Student: The target is a bacterial phage head-tail adapter protein, or possibly one domain of it: MTECQIFLIHPGEKQTDDEKTPVFAQVYPIGRDEFQAAGVNGYKAENRFDVWAEEYDEQPELQFGKKRLTIYRTYGVRADGKIELYAAERVGNYGR

The starting design is an 89-residue minibinder: DNRALAHIPAMLAEAKTEEETEFNLERLRNLFLKRFRRRAGSAGAEEAARELRSKARELLPPVKRGEMSAEEYIRRIIEYQEELIRAGQ

A model of the two together, with the target as the first chain:
Amino acid sequence: MTECQIFLIHPGEKQTDDEKTPVFAQVYPIGRDEFQAAGVNGYKAENRFDVWAEEYDEQPELQFGKKRLTIYRTYGVRADGKIELYAAERVGNYGR
Amino acid sequence: DNRALAHIPAMLAEAKTEEETEFNLERLRNLFLKRFRRRAGSAGAEEAARELRSKARELLPPVKRGEMSAEEYIRRIIEYQEELIRAGQ
Repeated sequence: MTECQIFLIHPGEKQTDDEKTPVFAQVYPIGRDEFQAAGVNGYKAENRFDVWAEEYDEQPELQFGKKRLTIYRTYGVRADGKIELYAAERVGNYGR
Repeated sequence: DNRALAHIPAMLAEAKTEEETEFNLERLRNLFLKRFRRRAGSAGAEEAARELRSKARELLPPVKRGEMSAEEYIRRIIEYQEELIRAGQ
């Protein structure tokens, strides 16, 4: 398990108006079934991000290092208070 | 239940750099504003958040010098959040 800083993003009307919320996430690789399912739905998914559910406010995107990812699926809230965020790059067009 | 309440102050007590401290203070502020607005409304929320941030920073040197345990720091921050919310109700 690896913890890292990420930013949860509510996109603004302009790119400079993005609302970024700093959180720590536990980062896990996704399994083959999730990778294949995401690919069928047009996502190039690699990681799952577990964050404290109370810190998640339905943001549609996150920043992971240099990558800006779309949160295409969530699972939670778990008994430990975490929510799982499944996030990926958009295939063909990299949005903000 | 109270895991998020303890998590951020625990990371503040463990922070090694000013950058880590500032990151976690901003996390604390964001979570507190959410809780304050839910329970006490928006009036006074930003001022209360500034007070919480100031207290959380003020109590760090004793923790870093080993004069206060991380557990005591967490307890004081949780209690102060509750105090601010009740005062705003």

Where do they meet?

Tutor: All structures and outcomes here are computed, and none has been checked by experiment. The target offers a hydrophobic patch at Phe7, Pro22, Val23 and Phe24, along with Trp52 and the acidic Glu54 and Glu55. The binder's first helix reaches target Phe24, Trp52 and the loop at Ala79 and Asp80. Its second helix covers the patch and presents positive side chains to the glutamates.

Student: Round 1 is F23L+N24Y+E26Y, all in the second helix. What do the original residues do?

Tutor: Binder Phe23 lies against target Gln5 and the whole patch, while binder Asn24 grazes target Phe24 and binder Glu26 rests on target Pro22. The variant is a poorer predicted binder, with no reliable placement on the target. Losing the broad aromatic contact may matter, but the three substitutions cannot be separated.

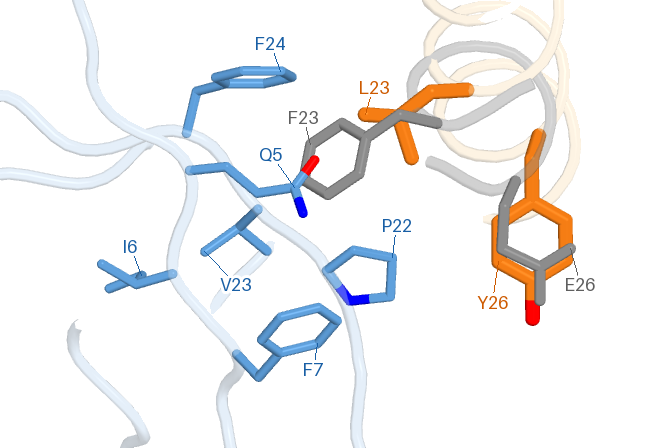
F23L and E26Y near target Gln5, Phe7, Pro22 and Phe24, with old side chains gray, new ones orange and target residues blue. Only one of the repeated predictions is pictured each time, with dashes for its possible hydrogen bonds; the description keeps to bonds found in a majority of the models.

Student: What about N24V alone, given that asparagine only brushes target Phe24?

Tutor: It is predicted to bind more weakly, and its position is uncertain. Valine branches close to the backbone and may suit this helix poorly.

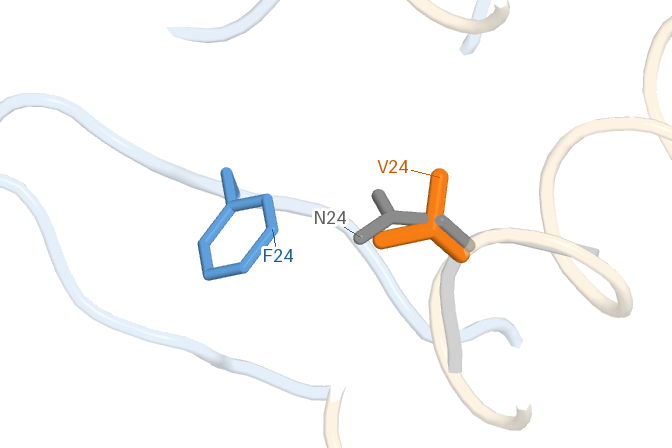
N24V laid onto the earlier design's pose, beside target Phe24.

Student: Round 3 is F23D+N24Y+R38N. It changes those two positions again, plus an arginine that skims target Glu54.

Tutor: Predicted binding is weaker, so the starting design remains the incumbent, our best so far. No dependable complex emerges. Burying aspartate's charge against a hydrophobic patch would be costly, though the other substitutions could contribute.

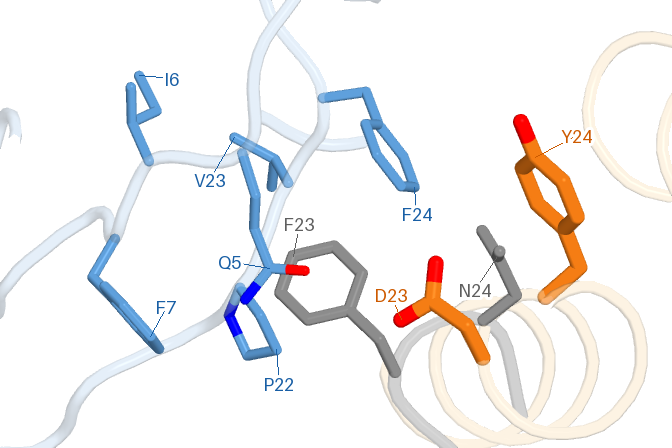
F23D and N24Y with target Gln5, Phe7, Pro22 and Phe24.

Student: And F23T, replacing the ring on the patch with a small polar side chain?

Tutor: That is a better predicted binder and becomes the incumbent. Binder Thr23 gives up target Phe7 and Val23, but still touches Gln5, Pro22 and Phe24, and adds a hydrogen bond to Gln5. That bond may compensate for the smaller footprint.

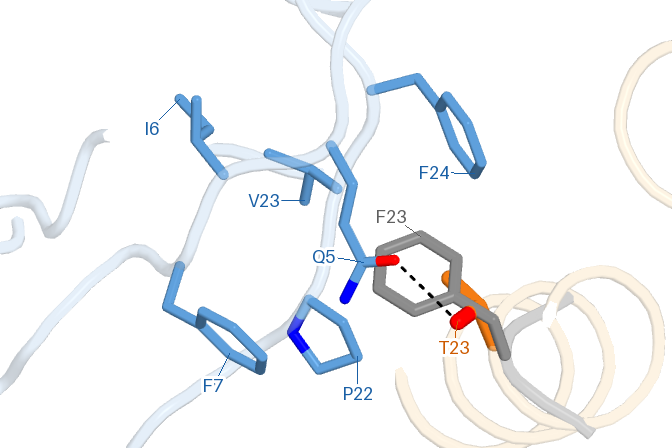
F23T with target Gln5, Phe7, Pro22 and Phe24.

Student: Round 5 makes R27W on that design. What is the arginine doing?

Tutor: Binder Arg27 lies along target Pro22, Val23 and Phe24 and forms a salt bridge with Glu55. With tryptophan, the design is predicted to bind far more weakly and has no trustworthy pose. Arginine probably fits because it combines a greasy stem with a charged tip, and tryptophan cannot supply the charge.

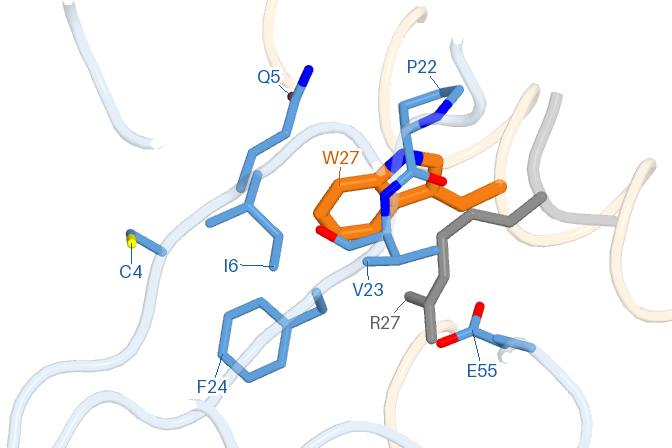
R27W with target Pro22, Val23, Phe24 and Glu55.

Student: N30Q lengthens a second-helix residue that just reaches target Thr21 and Pro22. How does it fare?

Tutor: It is a much poorer predicted binder. Its placement is too uncertain for contacts to explain why one extra methylene costs so much.

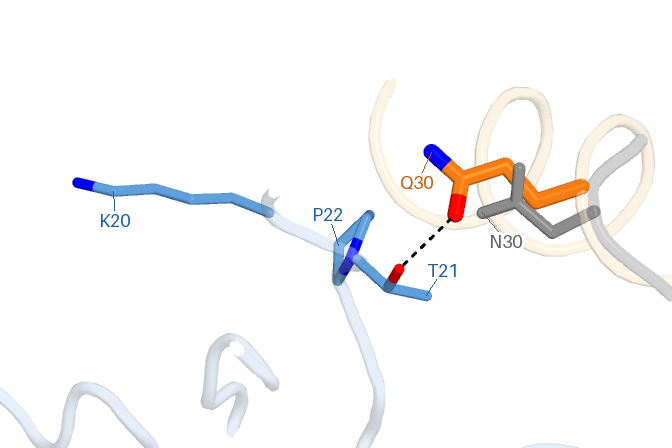
N30Q beside target Lys20, Thr21 and Pro22.

Student: Round 7 is T23I+K34R. Binder Thr23 has its hydrogen bond to target Gln5, but what about binder Lys34?

Tutor: It hydrogen-bonds to the backbone of target Glu54. Predicted binding is about the same, so the incumbent stays. Binder Ile23 touches target Gln5 and Phe24, losing the hydrogen bond and the Pro22 contact. Binder Arg34 keeps the backbone bond and adds a salt bridge to target Asp57, while binder Asn30 settles against target Thr21. Gains and losses may cancel.

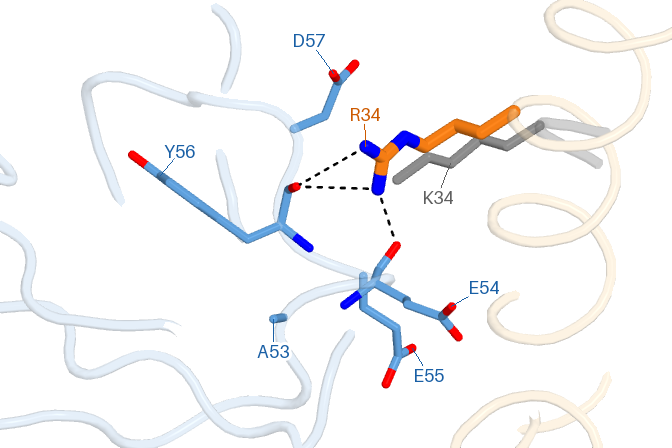
K34R with target Glu54, Tyr56 and Asp57.

Student: What happens with R3S+R27H?

Tutor: In this incumbent, Arg3 on the binder's first helix only brushes target Trp52 and Gly81, while binder Arg27 spans the patch and target Glu55. The pair is predicted to bind much more weakly, and no clear arrangement emerges. Histidine is shorter and mostly neutral, so it probably cannot maintain the salt bridge, although R3S may share the blame.

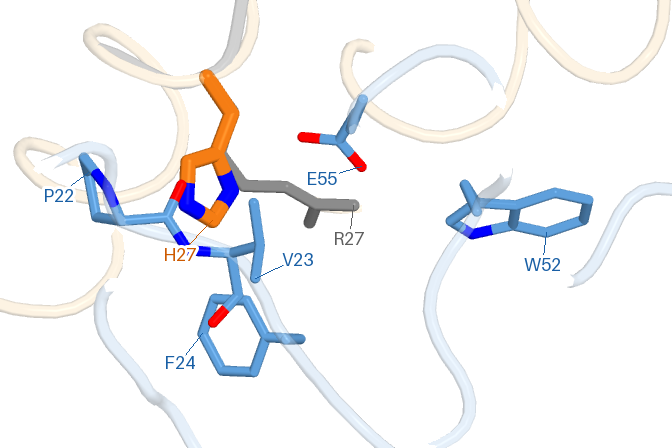
R27H laid onto the earlier design's pose, with target Pro22, Phe24 and Glu55.

Student: Round 9 is M11F, where the first helix's methionine leans on target Phe24.

Tutor: The result is a far poorer predicted binder that cannot be placed reliably. Aromatic rings can pair well, but this spot may need methionine's slim, flexible shape.

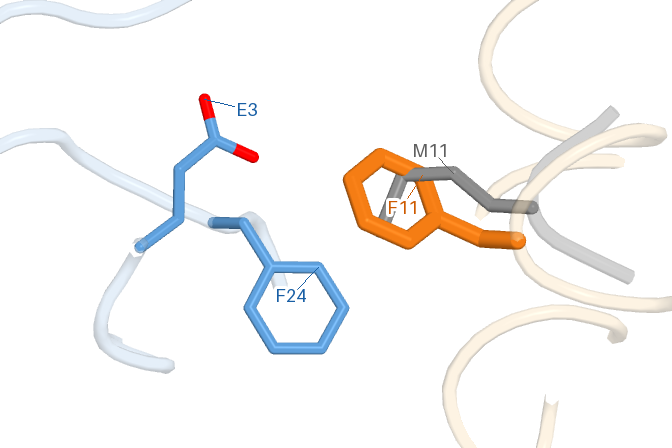
M11F with target Glu3 and Phe24.

Student: Next is E14L+E20D+T23F. Neither binder glutamate has a lasting target contact, and the threonine bonds to target Gln5.

Tutor: This combination is predicted to bind more tightly, and all three substitutions carry forward. Binder Phe23 covers the full patch again, and binder Asp20 now supplies a hydrogen bond to target Gln5. Binder His7 gains contact with target Phe24, as does binder Asn30 with target Thr21. Having both the ring and the bond may help, but no substitution is isolated here.

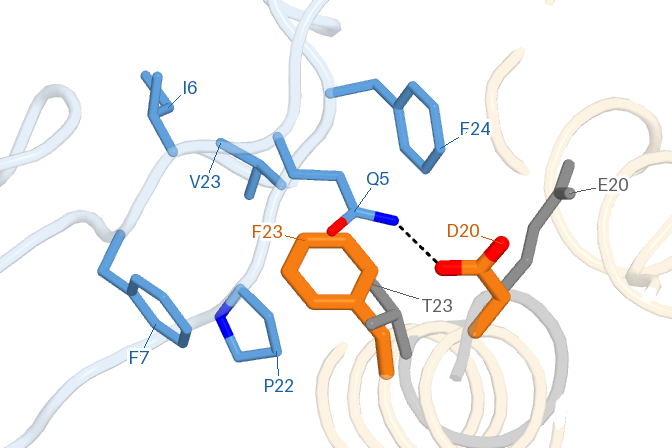
T23F and E20D with target Gln5, Phe7, Pro22 and Phe24.

Student: Round 11, R35N, replaces a second-helix arginine that forms a salt bridge with target Glu54. What follows?

Tutor: Predicted binding is far weaker. Binder Asn35 makes no stable contact, and binder His7, Arg27 and Asn30 lose their packing against target Phe24, Pro22 and Thr21, respectively. The charge pair may help seat the wider interface.

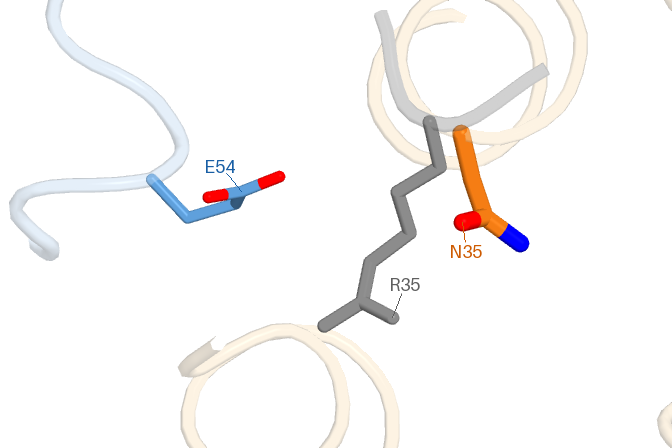
R35N beside target Glu54.

Student: And N30T, now that the asparagine rests against target Thr21?

Tutor: That makes a much poorer predicted binder. Binder Thr30 scarcely reaches target Thr21. Since glutamine also fares badly, asparagine's particular length and shape may matter.

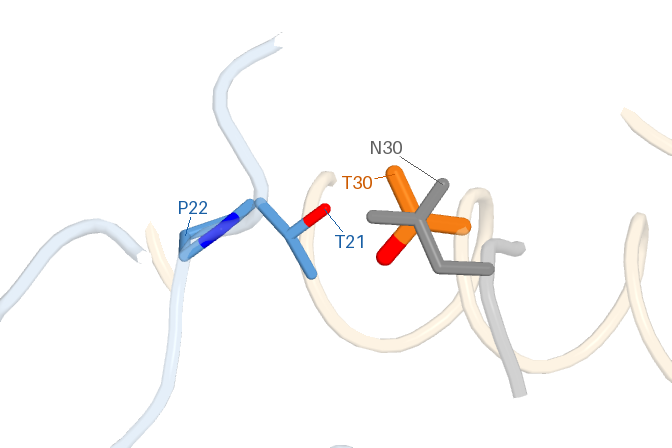
N30T with target Thr21 and Pro22.

Student: Round 13 is N2L, in a binder loop with no persistent target contact.

Tutor: It is predicted to bind far more weakly. The leucine makes no steady contact either, though binder Asn30 loses its packing against target Thr21. The contacts do not account for so large an effect.

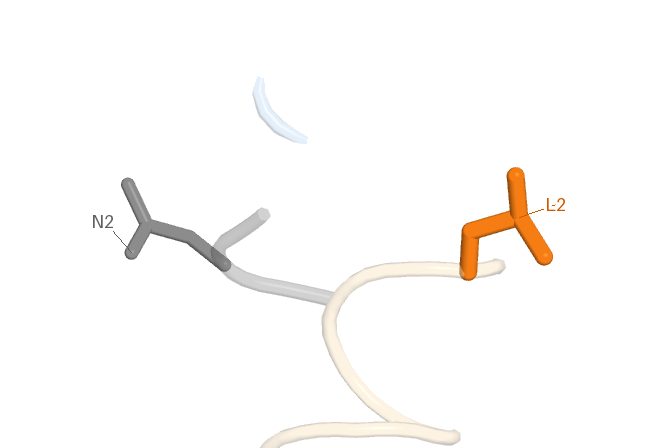
N2L with the old binder laid onto the new pose and no target residue close enough to draw.

Student: What does F23L do alone, with the ring currently covering target Gln5 and the patch?

Tutor: It gives a far poorer predicted binder. Leucine retains only target Gln5 and Phe24. Binder Asp20 loses its hydrogen bond, and binder His7 and Arg27 lose target Phe24 and Pro22, respectively. Size alone is an unlikely explanation, given threonine's earlier gain. Leucine may suffer from offering neither the ring's coverage nor a hydrogen bond of its own.

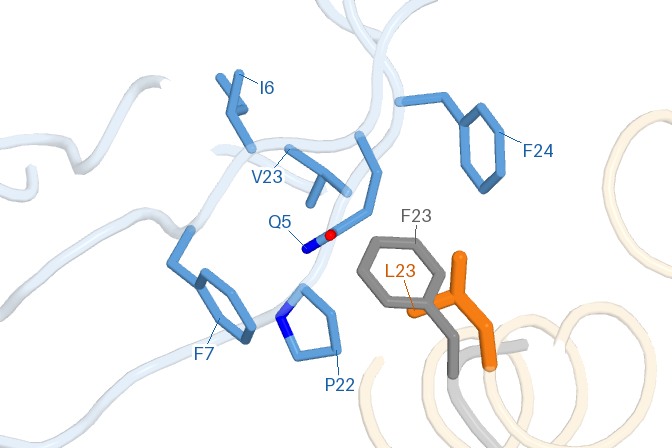
F23L with target Gln5, Phe7, Pro22 and Phe24.

Student: Round 15 is P9V+D20E. Binder Pro9, in the first helix, has no regular target contact, while the aspartate bonds to target Gln5.

Tutor: This design is predicted to bind far more tightly and becomes the incumbent. Binder Val9 has no steady contact either, and binder Glu20 only grazes target Gln5, but binder His7 gains a hydrogen bond to target Glu3. Proline interrupts helical backbone bonding, so removing it may steady the helix carrying His7. That remains an inference, since both substitutions arrive together.

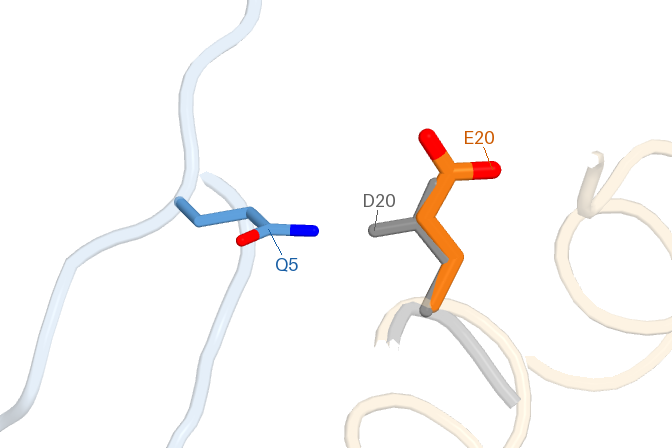
D20E beside target Gln5.

Student: How about E26R+R35L? The glutamate sits against target Pro22, and the arginine pairs with target Glu54.

Tutor: It is a poorer predicted binder. Binder Arg26 keeps the proline contact and adds a hydrogen bond to the backbone of target Lys20, but binder Leu35 hardly meets target Glu54. The lost salt bridge plausibly outweighs the new bond, consistent with R35N.

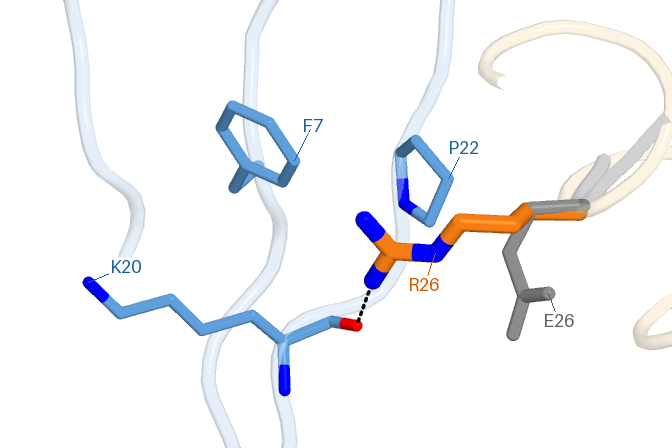
E26R with target Phe7, Lys20 and Pro22.

Student: Round 17 is R3W+L31K. What do those positions touch now?

Tutor: Binder Arg3 lies against target Trp52 and Asp80 and hydrogen-bonds to the backbone of Ala79 and Asp80. Binder Leu31 rests on target Glu54. Predicted binding is much weaker, with no credible pose. Tryptophan probably cannot reproduce arginine's bonds to the loop, and lysine may crowd an already positive helix face. Either could be responsible.

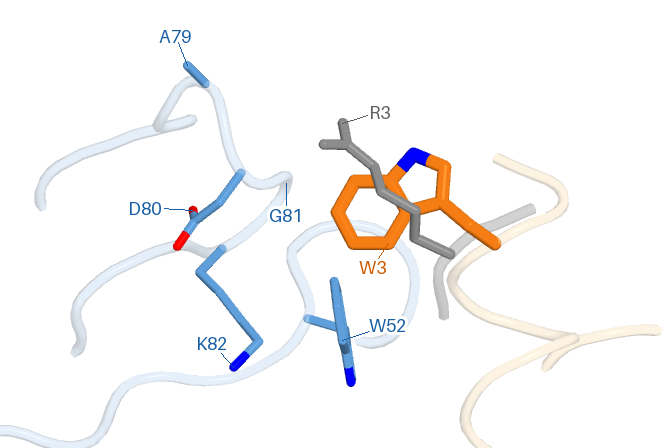
R3W laid onto the earlier design's pose, with target Trp52, Ala79 and Asp80.

Student: And R3Y+R27Y+K34D?

Tutor: Binder Arg3 holds that loop, binder Arg27 links the patch to target Glu55, and binder Lys34 bonds to the backbone of target Glu54 and Tyr56. The variant is a far poorer predicted binder, and its placement is unresolved. Removing three positive charges and adding a negative one probably suits this acidic surface badly, though the individual effects are unknown.

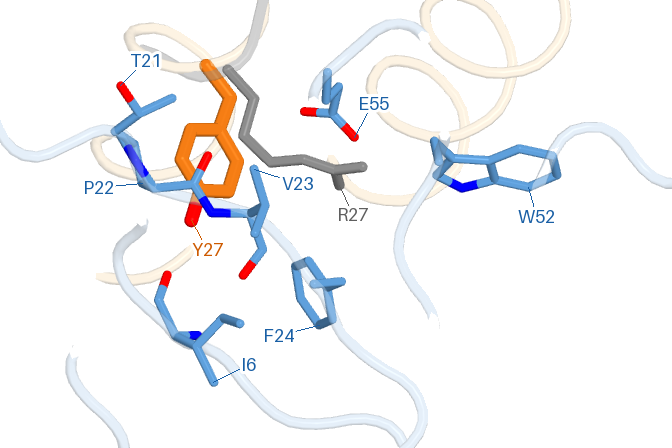
R27Y laid onto the earlier design's pose, with target Pro22, Phe24 and Glu55.

Student: Which design comes out best overall?

Tutor: The one from round 15: DNRALAHIVAMLALAKTEEETEFNLERLRNLFLKRFRRRAGSAGAEEAARELRSKARELLPPVKRGEMSAEEYIRRIIEYQEELIRAGQ

It is a far better predicted binder than the start, with a confidently modelled interface. Binder positions 20 and 23 have returned to their original residues, leaving only P9V+E14L. Neither steadily touches the target, so the gain may come indirectly, through a better-formed first helix.

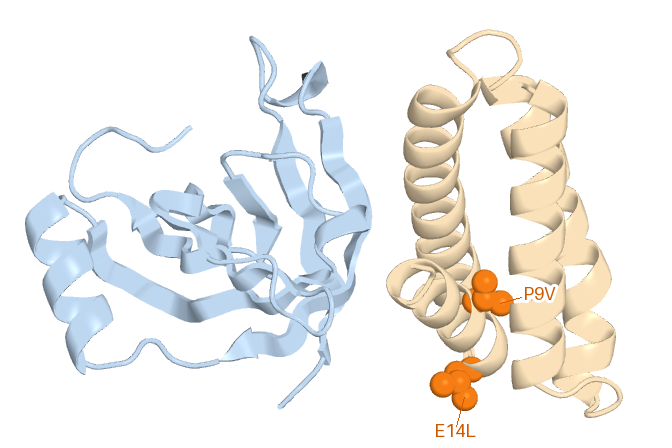
The final complex, with the target pale blue, the binder pale orange and the side chains changed by P9V+E14L as orange spheres.

Student: So what does this target want from a binder?

Tutor: The predictions favor hydrophobic coverage bordered by positive side chains. On the binder's second helix, that means Phe23 across the patch, with threonine an alternative in the starting background, and Arg27 reaching from the patch to target Glu55. They also favor binder Arg35 for target Glu54, a positive hydrogen-bond donor at 34 and asparagine at 30. Binder Glu26 and Leu31 add packing.

On the first helix, the favored design has Arg3 bonding to the target's loop, Ala4 and His7 against target Trp52, and flexible Met11 on target Phe24. His7 also reaches target Glu3 and Phe24.

The predictions argue against stripping the positive charges, or putting leucine at binder position 23, phenylalanine at 11 or valine at 24. Away from the interface, they favor valine at 9 together with leucine at 14, yet disfavor leucine at 2, so even positions without contacts deserve care.